User: What chemical problem does this site pose for a binder?

Advisor: The target, a GAF domain-containing protein from an Actinomycetes bacterium, presents exposed valines and leucines on its strands, bordered by a helix end and charged loops. A binder has to cover the greasy surface while accommodating its polar rim.

User: Here is the target: MAGEQVERAAAALEQEQTVSGLLTTACRELVEAFDAGACVVSRVVGDLLVLLAEFSREERPAGLGHEYLISDYPLTAETIAVGEPRAVSLLDESPEPMEAALLRSFGFESLLMVCLPSGESCWGLVEIYANGKAFDEEQGAVAGEIAALTGRRLERIEAS

And the starting 64-residue minibinder: NKEAIRRAYIALGALIDAFKRDPGFKSIVAWQIDQLLKNLKEAGVSDEEVEKVRKEMERIKSEQ

Modelled complex:
């Protein structure tokens, strides 16, 4: 259940005392919550995404965590700019071509993106990858809540 | 390719900042540096220039 997934993640995130552990735990919680294949967190630095954390259920696919220009990926850019979850799947009738190409290159079928907020901005981007399913609005909301909890914990760790 | 090199140093700065704040980023930072150098080669940066960048990144990393 959505509330139970958020509660479990909140408990795990609260136990983390370092940013590296926090981000890896957030990735793991999201992979487990959605039965996904992988999750990464990247730092947003201008027009670049720089990978800081990863959790994959199996071996990491070749190319996952590759740096790329945000402006080359319309749904990614929109996620970062607006701060609302975005999902794309090869199972869609007309998926956004750039993110679809990214999915094919990594060997995944579906991507859910949410902003990891800190302060007044999108500090980082959370990307969740899966096969055999597309992500729905409820999963977007759950991922957004877990990302927001992660951002709050990040701020407390860095303040101490 | 000056733009690709510039982007690599921007990414390196973010990675080193993360590592300074938390040594637990050591392995992901090392892996990311390898990916940055690979991306430079794929962008057409000469082997000589990639090696210069690699040495400079190692110097900057060792200062932490």
């Amino acid at each position: 259940m959505a509330g139970e997934q958020v509660e479990r993640a909140a408990a795990a995130l609260e136990q983390e005392q370092t940013v590296s552990g926090l981000l890896t735990t957030a990735c793991r919680e999201l992979v487990e919550a959605f039965d996904a294949g992988a999750c990464v967190v990247s730092r947003v630095v201008g027009d670049l995404l720089v990978l800081l954390a990863e959790f994959s259920r199996e071996e990491r696919p070749a190319g996952l965590g590759h740096e790329y220009l945000i402006s080359d990926y319309p749904l990614t850019a929109e996620t970062i700019a607006v701060g609302e979850p975005r999902a794309v799947s090869l199972l869609d009738e007309s998926p956004e071509p750039m993110e679809a190409a990214l999915l094919r290159s990594f060997g995944f079928e579906s991507l859910l993106m949410v902003c990891l907020p800190s302060g007044e901005s999108c500090w980082g981007l959370v990307e969740i990858y899966a096969n055999g399913k597309a992500f729905d609005e409820e999963q977007g909301a759950v991922a957004g809540e877990i990302a927001a909890l992660t951002g709050r914990r990040l701020e407390r760790i860095e303040a101490s | 390719n000056k733009e690709a090199i510039r982007r690599a140093y921007i990414a390196l700065g973010a990675l080193i900042d993360a590592f300074k704040r938390d040594p637990g980023f050591k392995s992901i930072v090392a892996w990311q540096i390898d990916q940055l150098l690979k991306n430079l080669k794929e962008a057409g940066v000469s082997d000589e220039e990639v090696e210069k960048v690699r040495k400079e990144m190692e110097r900057i990393k060792s200062e932490q």

How are its mutations judged?

Advisor: Every structure and outcome is computed by a prediction model, and nothing is measured in a lab. Each design is compared with its parent, the best design so far.

User: What does Ile28Met do in the binder's second helix?

Advisor: Ile28 rests against target Leu51 and Leu52. The swap is predicted to be neutral, so the parent stays. Methionine keeps both contacts and reaches target Ala53, suggesting that a flexible hydrophobic chain serves about equally well.

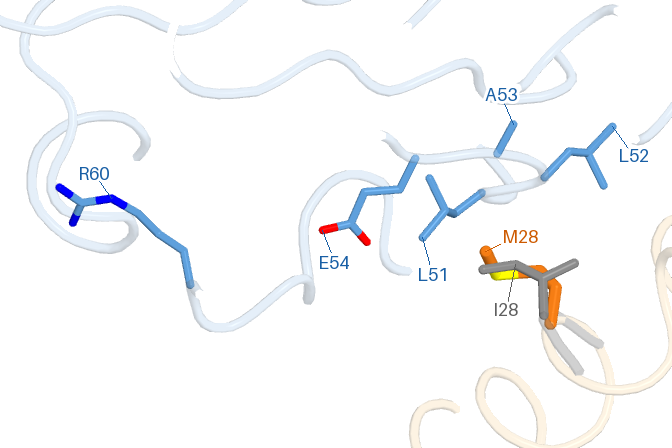
Ile28Met near target Leu51, Leu52 and Ala53, with the old side chain gray, the new one orange and target residues blue. Here and below, any dashes link polar atoms that lie close in one sampled model; the description keeps to bonds found in a majority of the models.

User: And Trp31Glu, on the same helix?

Advisor: Trp31 lies against target Leu51 and Gly65. Replacing it is predicted to be beneficial, and this design becomes the parent. Glu31 forms a salt bridge with target Arg60, while binder Gln35 gains contact with target His66. A carboxylate probably suits this charged rim better than an aromatic ring does.

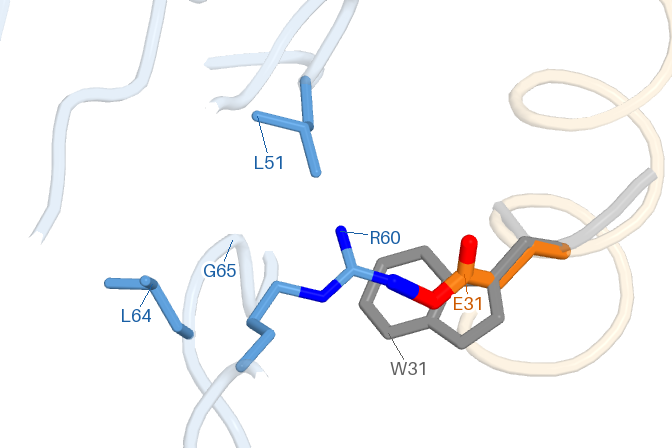
Trp31Glu with target Leu51, Arg60 and Gly65.

User: What about Ala14Val + Phe25Tyr + Ile28Lys + Asn39Lys?

Advisor: Ala14 touches target Val50; Phe25 nestles among Val19, Ser20, Leu23 and Leu52; Ile28 covers Leu51 to Ala53; and Asn39 grazes His66 and Glu67. The combination is predicted to be strongly deleterious. The binder shifts pose, and none of the four holds a lasting contact. Burying a hydroxyl and a charge may be costly, but no mutation is isolated.

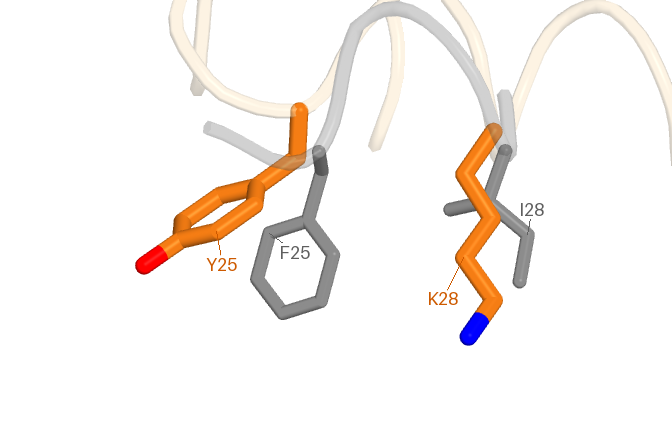
Phe25Tyr and Ile28Lys, with the parent overlaid on the mutant's pose.

User: How does Phe25Asn + Gln32Met + Leu36Arg + Asn39Asp fare?

Advisor: Phe25 fills its hydrophobic patch, Gln32 meets target Leu51, and Leu36 and Asn39 brush the loop around target Glu67. A strongly deleterious effect is predicted. The pose changes and all four positions disengage. Losing the phenyl ring is a plausible cause, though the other mutations may contribute.

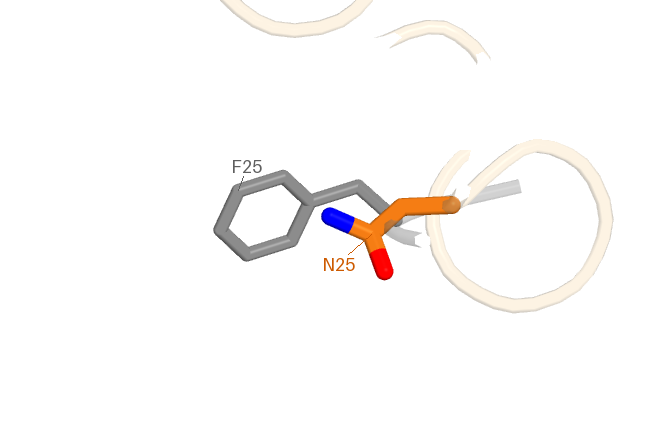
Phe25Asn, with the parent overlaid on the mutant's pose.

User: Take Arg7Asn + Ala11Ile + Ala14Val + Phe25Met.

Advisor: In the first helix, Arg7 leans on target Leu48 and Leu69, Ala11 skims Leu48 and Val50, and Ala14 meets Val50. Phe25 sits in its patch. This set is predicted to be deleterious. Ile11 adds target Glu67 and Val14 adds Arg43 and Val45, but Asn7 loses Leu69 and Met25 loses Leu23 and Leu52. Those hydrophobic losses may outweigh the gains.

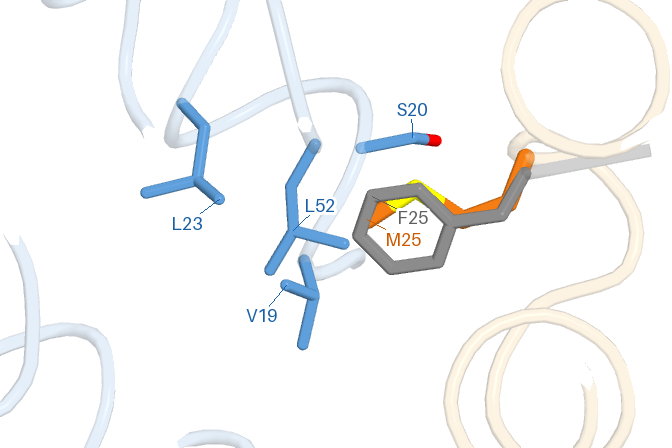
Phe25Met with target Val19, Ser20, Leu23 and Leu52.

User: What happens with Asp22Phe, in the binder's loop?

Advisor: Asp22 hydrogen-bonds to the backbone of target Val19 and Ser20 and to the Ser20 side chain. The mutation is predicted to be strongly deleterious. Phe22 finds no stable partner, and the binder sits differently. Aspartate probably caps the free backbone NH groups at the start of the target helix, which a phenyl ring cannot do.

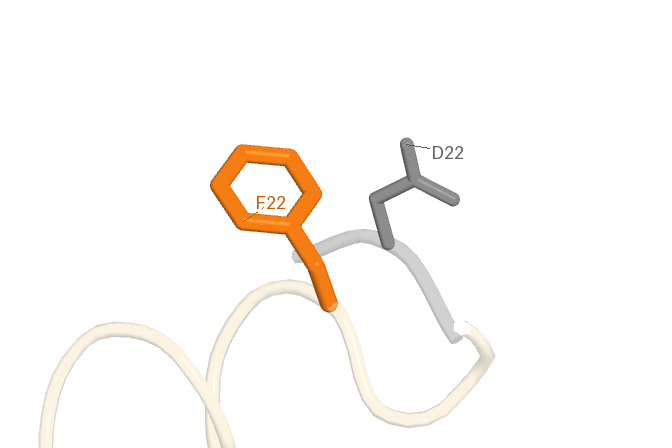
Asp22Phe, with the parent overlaid on the mutant's pose.

User: And Arg7Tyr + Ala14Lys + Ala18Gly + Phe25Tyr?

Advisor: Arg7 contacts target Leu48 and Leu69, Ala14 contacts Val50, Ala18 just reaches Leu52, and Phe25 occupies its patch. Together the mutations are predicted to be strongly deleterious. All four positions lose hold in an altered pose. Lysine may clash with the greasy strand, and glycine may weaken the helix, but their effects cannot be separated from the tyrosines'.

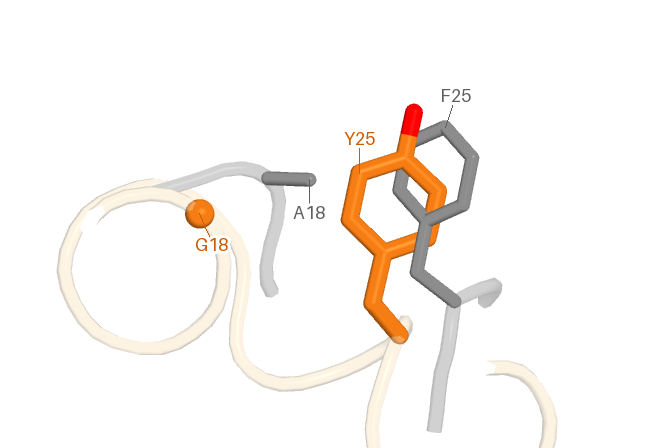
Phe25Tyr and Ala18Gly, with the parent overlaid on the mutant's pose.

User: What does Gln32Gly do?

Advisor: Gln32 rests on target Leu51. Removing its side chain is predicted to be beneficial, making this the new parent. Gly32 only brushes target His66, so the contacts do not explain the gain. The helix may simply have more room to settle.

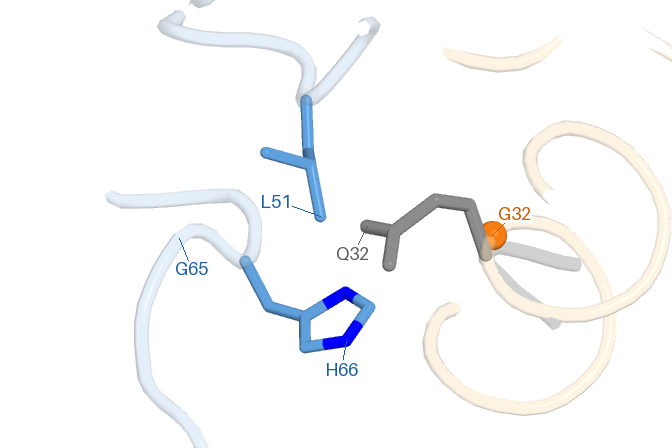
Gln32Gly with target Leu51, Gly65 and His66.

User: How about Asp22Tyr?

Advisor: Asp22 still makes its hydrogen bonds to target Val19 and Ser20. Tyrosine is predicted to be strongly deleterious, and the model cannot place the binder reliably. As with phenylalanine, a bulky ring seems unable to stand in for a compact carboxylate, even with a hydroxyl attached.

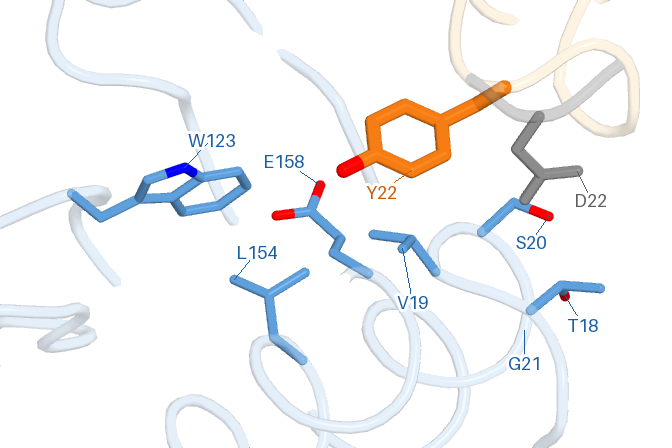
Asp22Tyr laid onto the parent's pose, near target Thr18, Val19 and Ser20.

User: And Asn39Lys alone?

Advisor: Asn39 makes glancing contact with target Glu67. The predicted effect is neutral, and the parent is kept. Lys39 lies against Glu67 without forming a salt bridge, which may be why the opposite charges bring no gain.

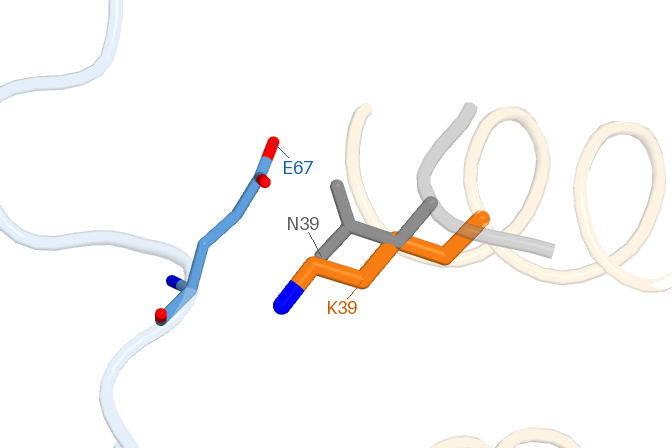
Asn39Lys beside target Glu67.

User: What comes of Arg7Phe + Ile10Met + Ala14Glu + Asp22Arg?

Advisor: Arg7, Ile10 and Ala14 cover target Leu48, Leu69 and Val50 between them, and Asp22 holds the helix end. The design is predicted to be strongly deleterious. In its new pose, only Met10 of the four contacts the target, at Leu69. Losing Asp22 could suffice, judging from the single mutations there.

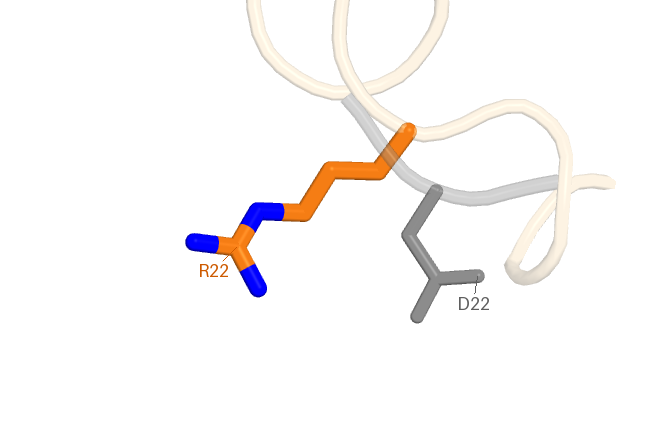
Asp22Arg, with the parent overlaid on the mutant's pose.

User: What about Leu15Asn?

Advisor: Leu15 sits against target Val50. Asparagine is predicted to be deleterious. It hardly reaches the valine, and a short polar amide is probably poor cover for that nonpolar surface.

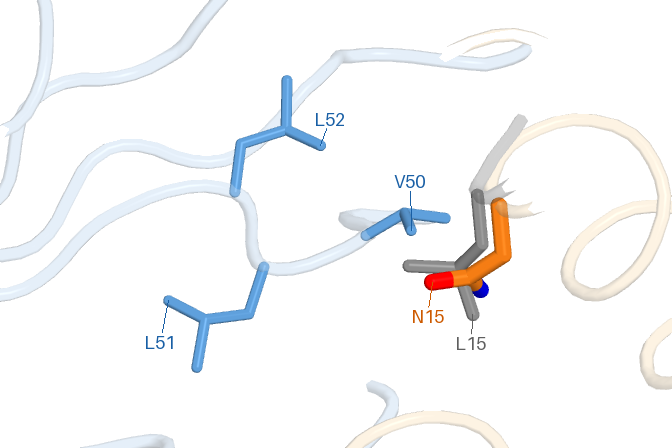
Leu15Asn with target Val50, Leu51 and Leu52.

User: Does Asp34Glu matter?

Advisor: Asp34, in the second helix, has no persistent target contact. Lengthening it is predicted to be neutral, so it is not adopted. Glu34 also stays clear of the target and retains the charge.

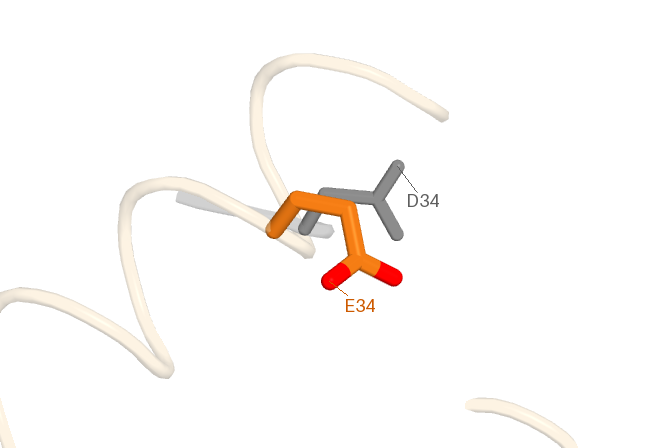
Asp34Glu, with no target residue close enough to draw.

User: And Lys61Leu?

Advisor: Lys61 lies in the third helix, away from the interface. The prediction is neutral, leaving the parent unchanged. Leu61 makes no lasting contact either, so the target probably does not sense the lost charge.

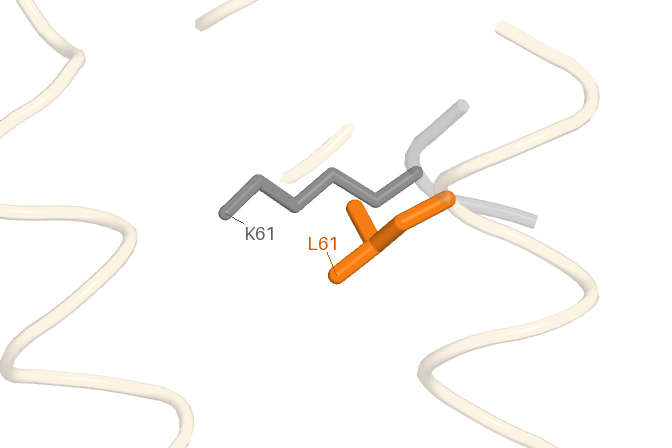
Lys61Leu, with no target residue close enough to draw.

User: How does Gly24Thr fare?

Advisor: Gly24, early in the second helix, grazes target Ser20. The mutation is predicted to be deleterious. Thr24 brushes target Thr18 and Ser20, while binder Asp22 loses its hydrogen bond to the Ser20 side chain. The branched residue likely crowds that arrangement.

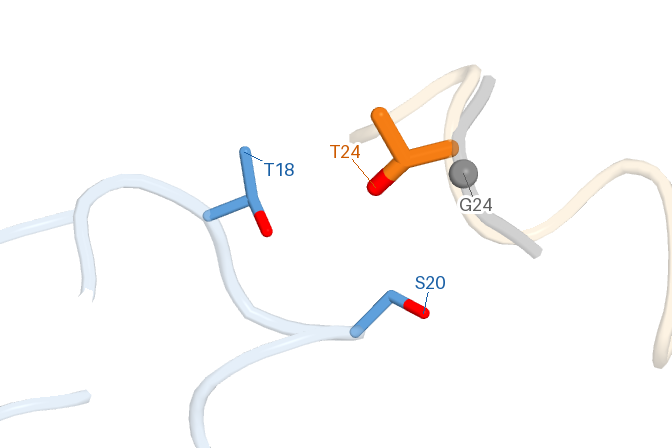
Gly24Thr with target Thr18 and Ser20.

User: Take Leu15Trp + Glu31Trp + Gln35Tyr + Gln64Asn.

Advisor: Leu15 contacts target Val50, Glu31 pairs with Arg60 and hydrogen-bonds to His66, Gln35 touches His66, and Gln64 is off the interface. A deleterious result is predicted. Trp15 keeps Val50 and adds a hydrogen bond to the Leu51 backbone, and Tyr35 keeps His66. Trp31 trades its polar bonds for Leu51, Ala62 and Gly63. That trade is the likeliest cause, since Trp31Glu helps on its own.

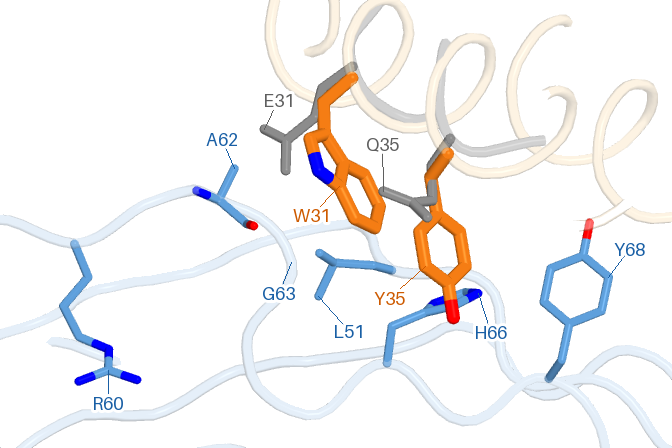
Glu31Trp and Gln35Tyr near target Leu51, Arg60 and His66.

User: What does Ile28Phe do?

Advisor: Ile28 covers target Leu51 and Leu52. Phenylalanine is predicted to be strongly deleterious. It touches both leucines and Ala53, just as the tolerated methionine does, so the contacts do not explain the drop. A rigid ring may fit badly where a flexible chain can adapt.

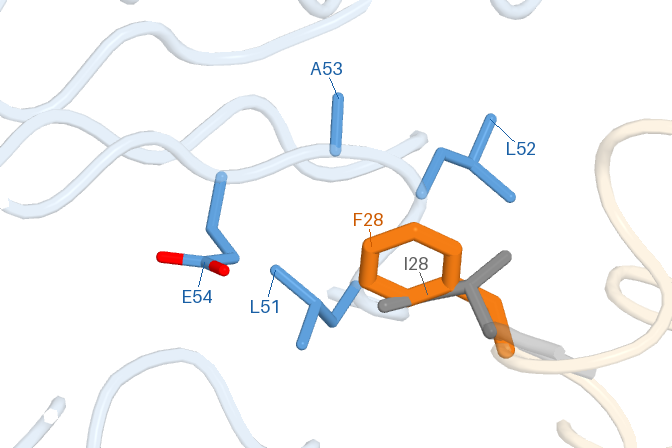
Ile28Phe with target Leu51, Leu52 and Ala53.

User: And Ala14Val + Asp34Glu + Asn39Lys + Lys61Leu?

Advisor: Ala14 touches target Val50, Asn39 skims Glu67, and Asp34 and Lys61 are off the interface. The combination is predicted to be beneficial and becomes the parent. Val14 spans target Arg43, Val45 and Val50, while Lys39 forms a salt bridge with Glu67 and hydrogen-bonds to its backbone. Glu34 and Leu61 stay uninvolved. Because the other three are neutral singly, Val14 may be responsible, but it is never tried alone and also appears in two poorer designs. The mutations may work together.

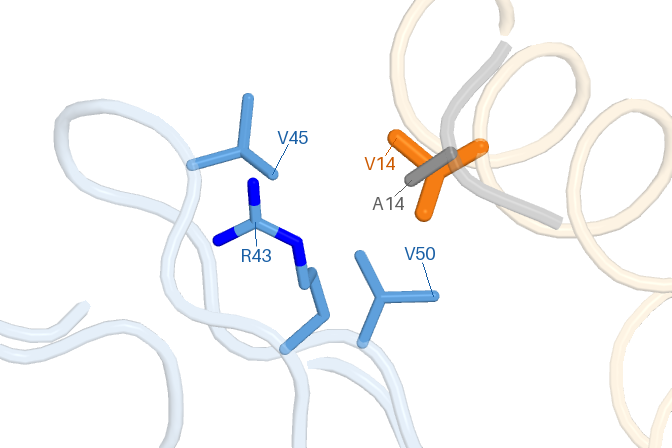
Ala14Val with target Arg43, Val45 and Val50.

User: Which design is best overall?

Advisor: That last one, carrying Ala14Val + Trp31Glu + Gln32Gly + Asp34Glu + Asn39Lys + Lys61Leu. It is predicted to be far better than the start, with a confidently modelled interface.

Its sequence is: NKEAIRRAYIALGVLIDAFKRDPGFKSIVAEGIEQLLKKLKEAGVSDEEVEKVRKEMERILSEQ

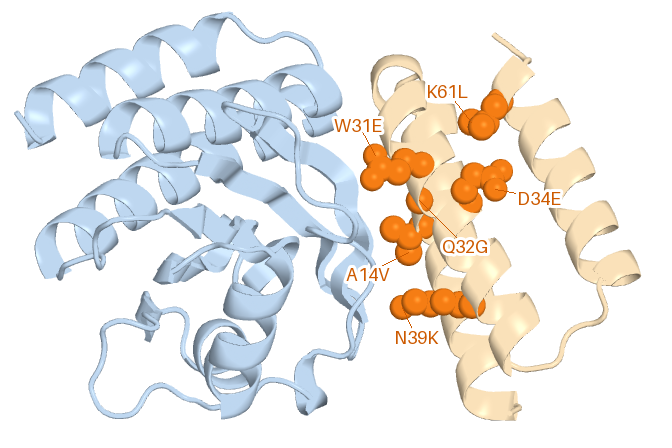
The final complex, with the target pale blue, the binder pale orange and the mutated side chains as orange spheres.

User: So what does this target want from a binder?

Advisor: The predictions favor Asp22 at the helix end formed by target Val19 and Ser20, with a tiny Gly24 leaving it room. They favor hydrophobic cover through the middle: Phe25 against target Leu23 and Leu52, isoleucine or methionine at binder position 28 over Leu51 and Leu52, and Leu15 and probably Val14 around Val50. Binder Arg7 and Ile10 extend the cover to target Leu48, though neither is varied alone.

At the rim, they favor Glu31 facing target Arg60 and His66, and glycine over glutamine at binder position 32. Lys39 can pair with target Glu67, but gives no gain by itself.

They disfavor aromatic rings at binder positions 22, 28 and 31, threonine at 24 and a short polar residue at 15. Every design replacing Phe25 also fares worse, although always alongside other mutations, so the ring is best kept.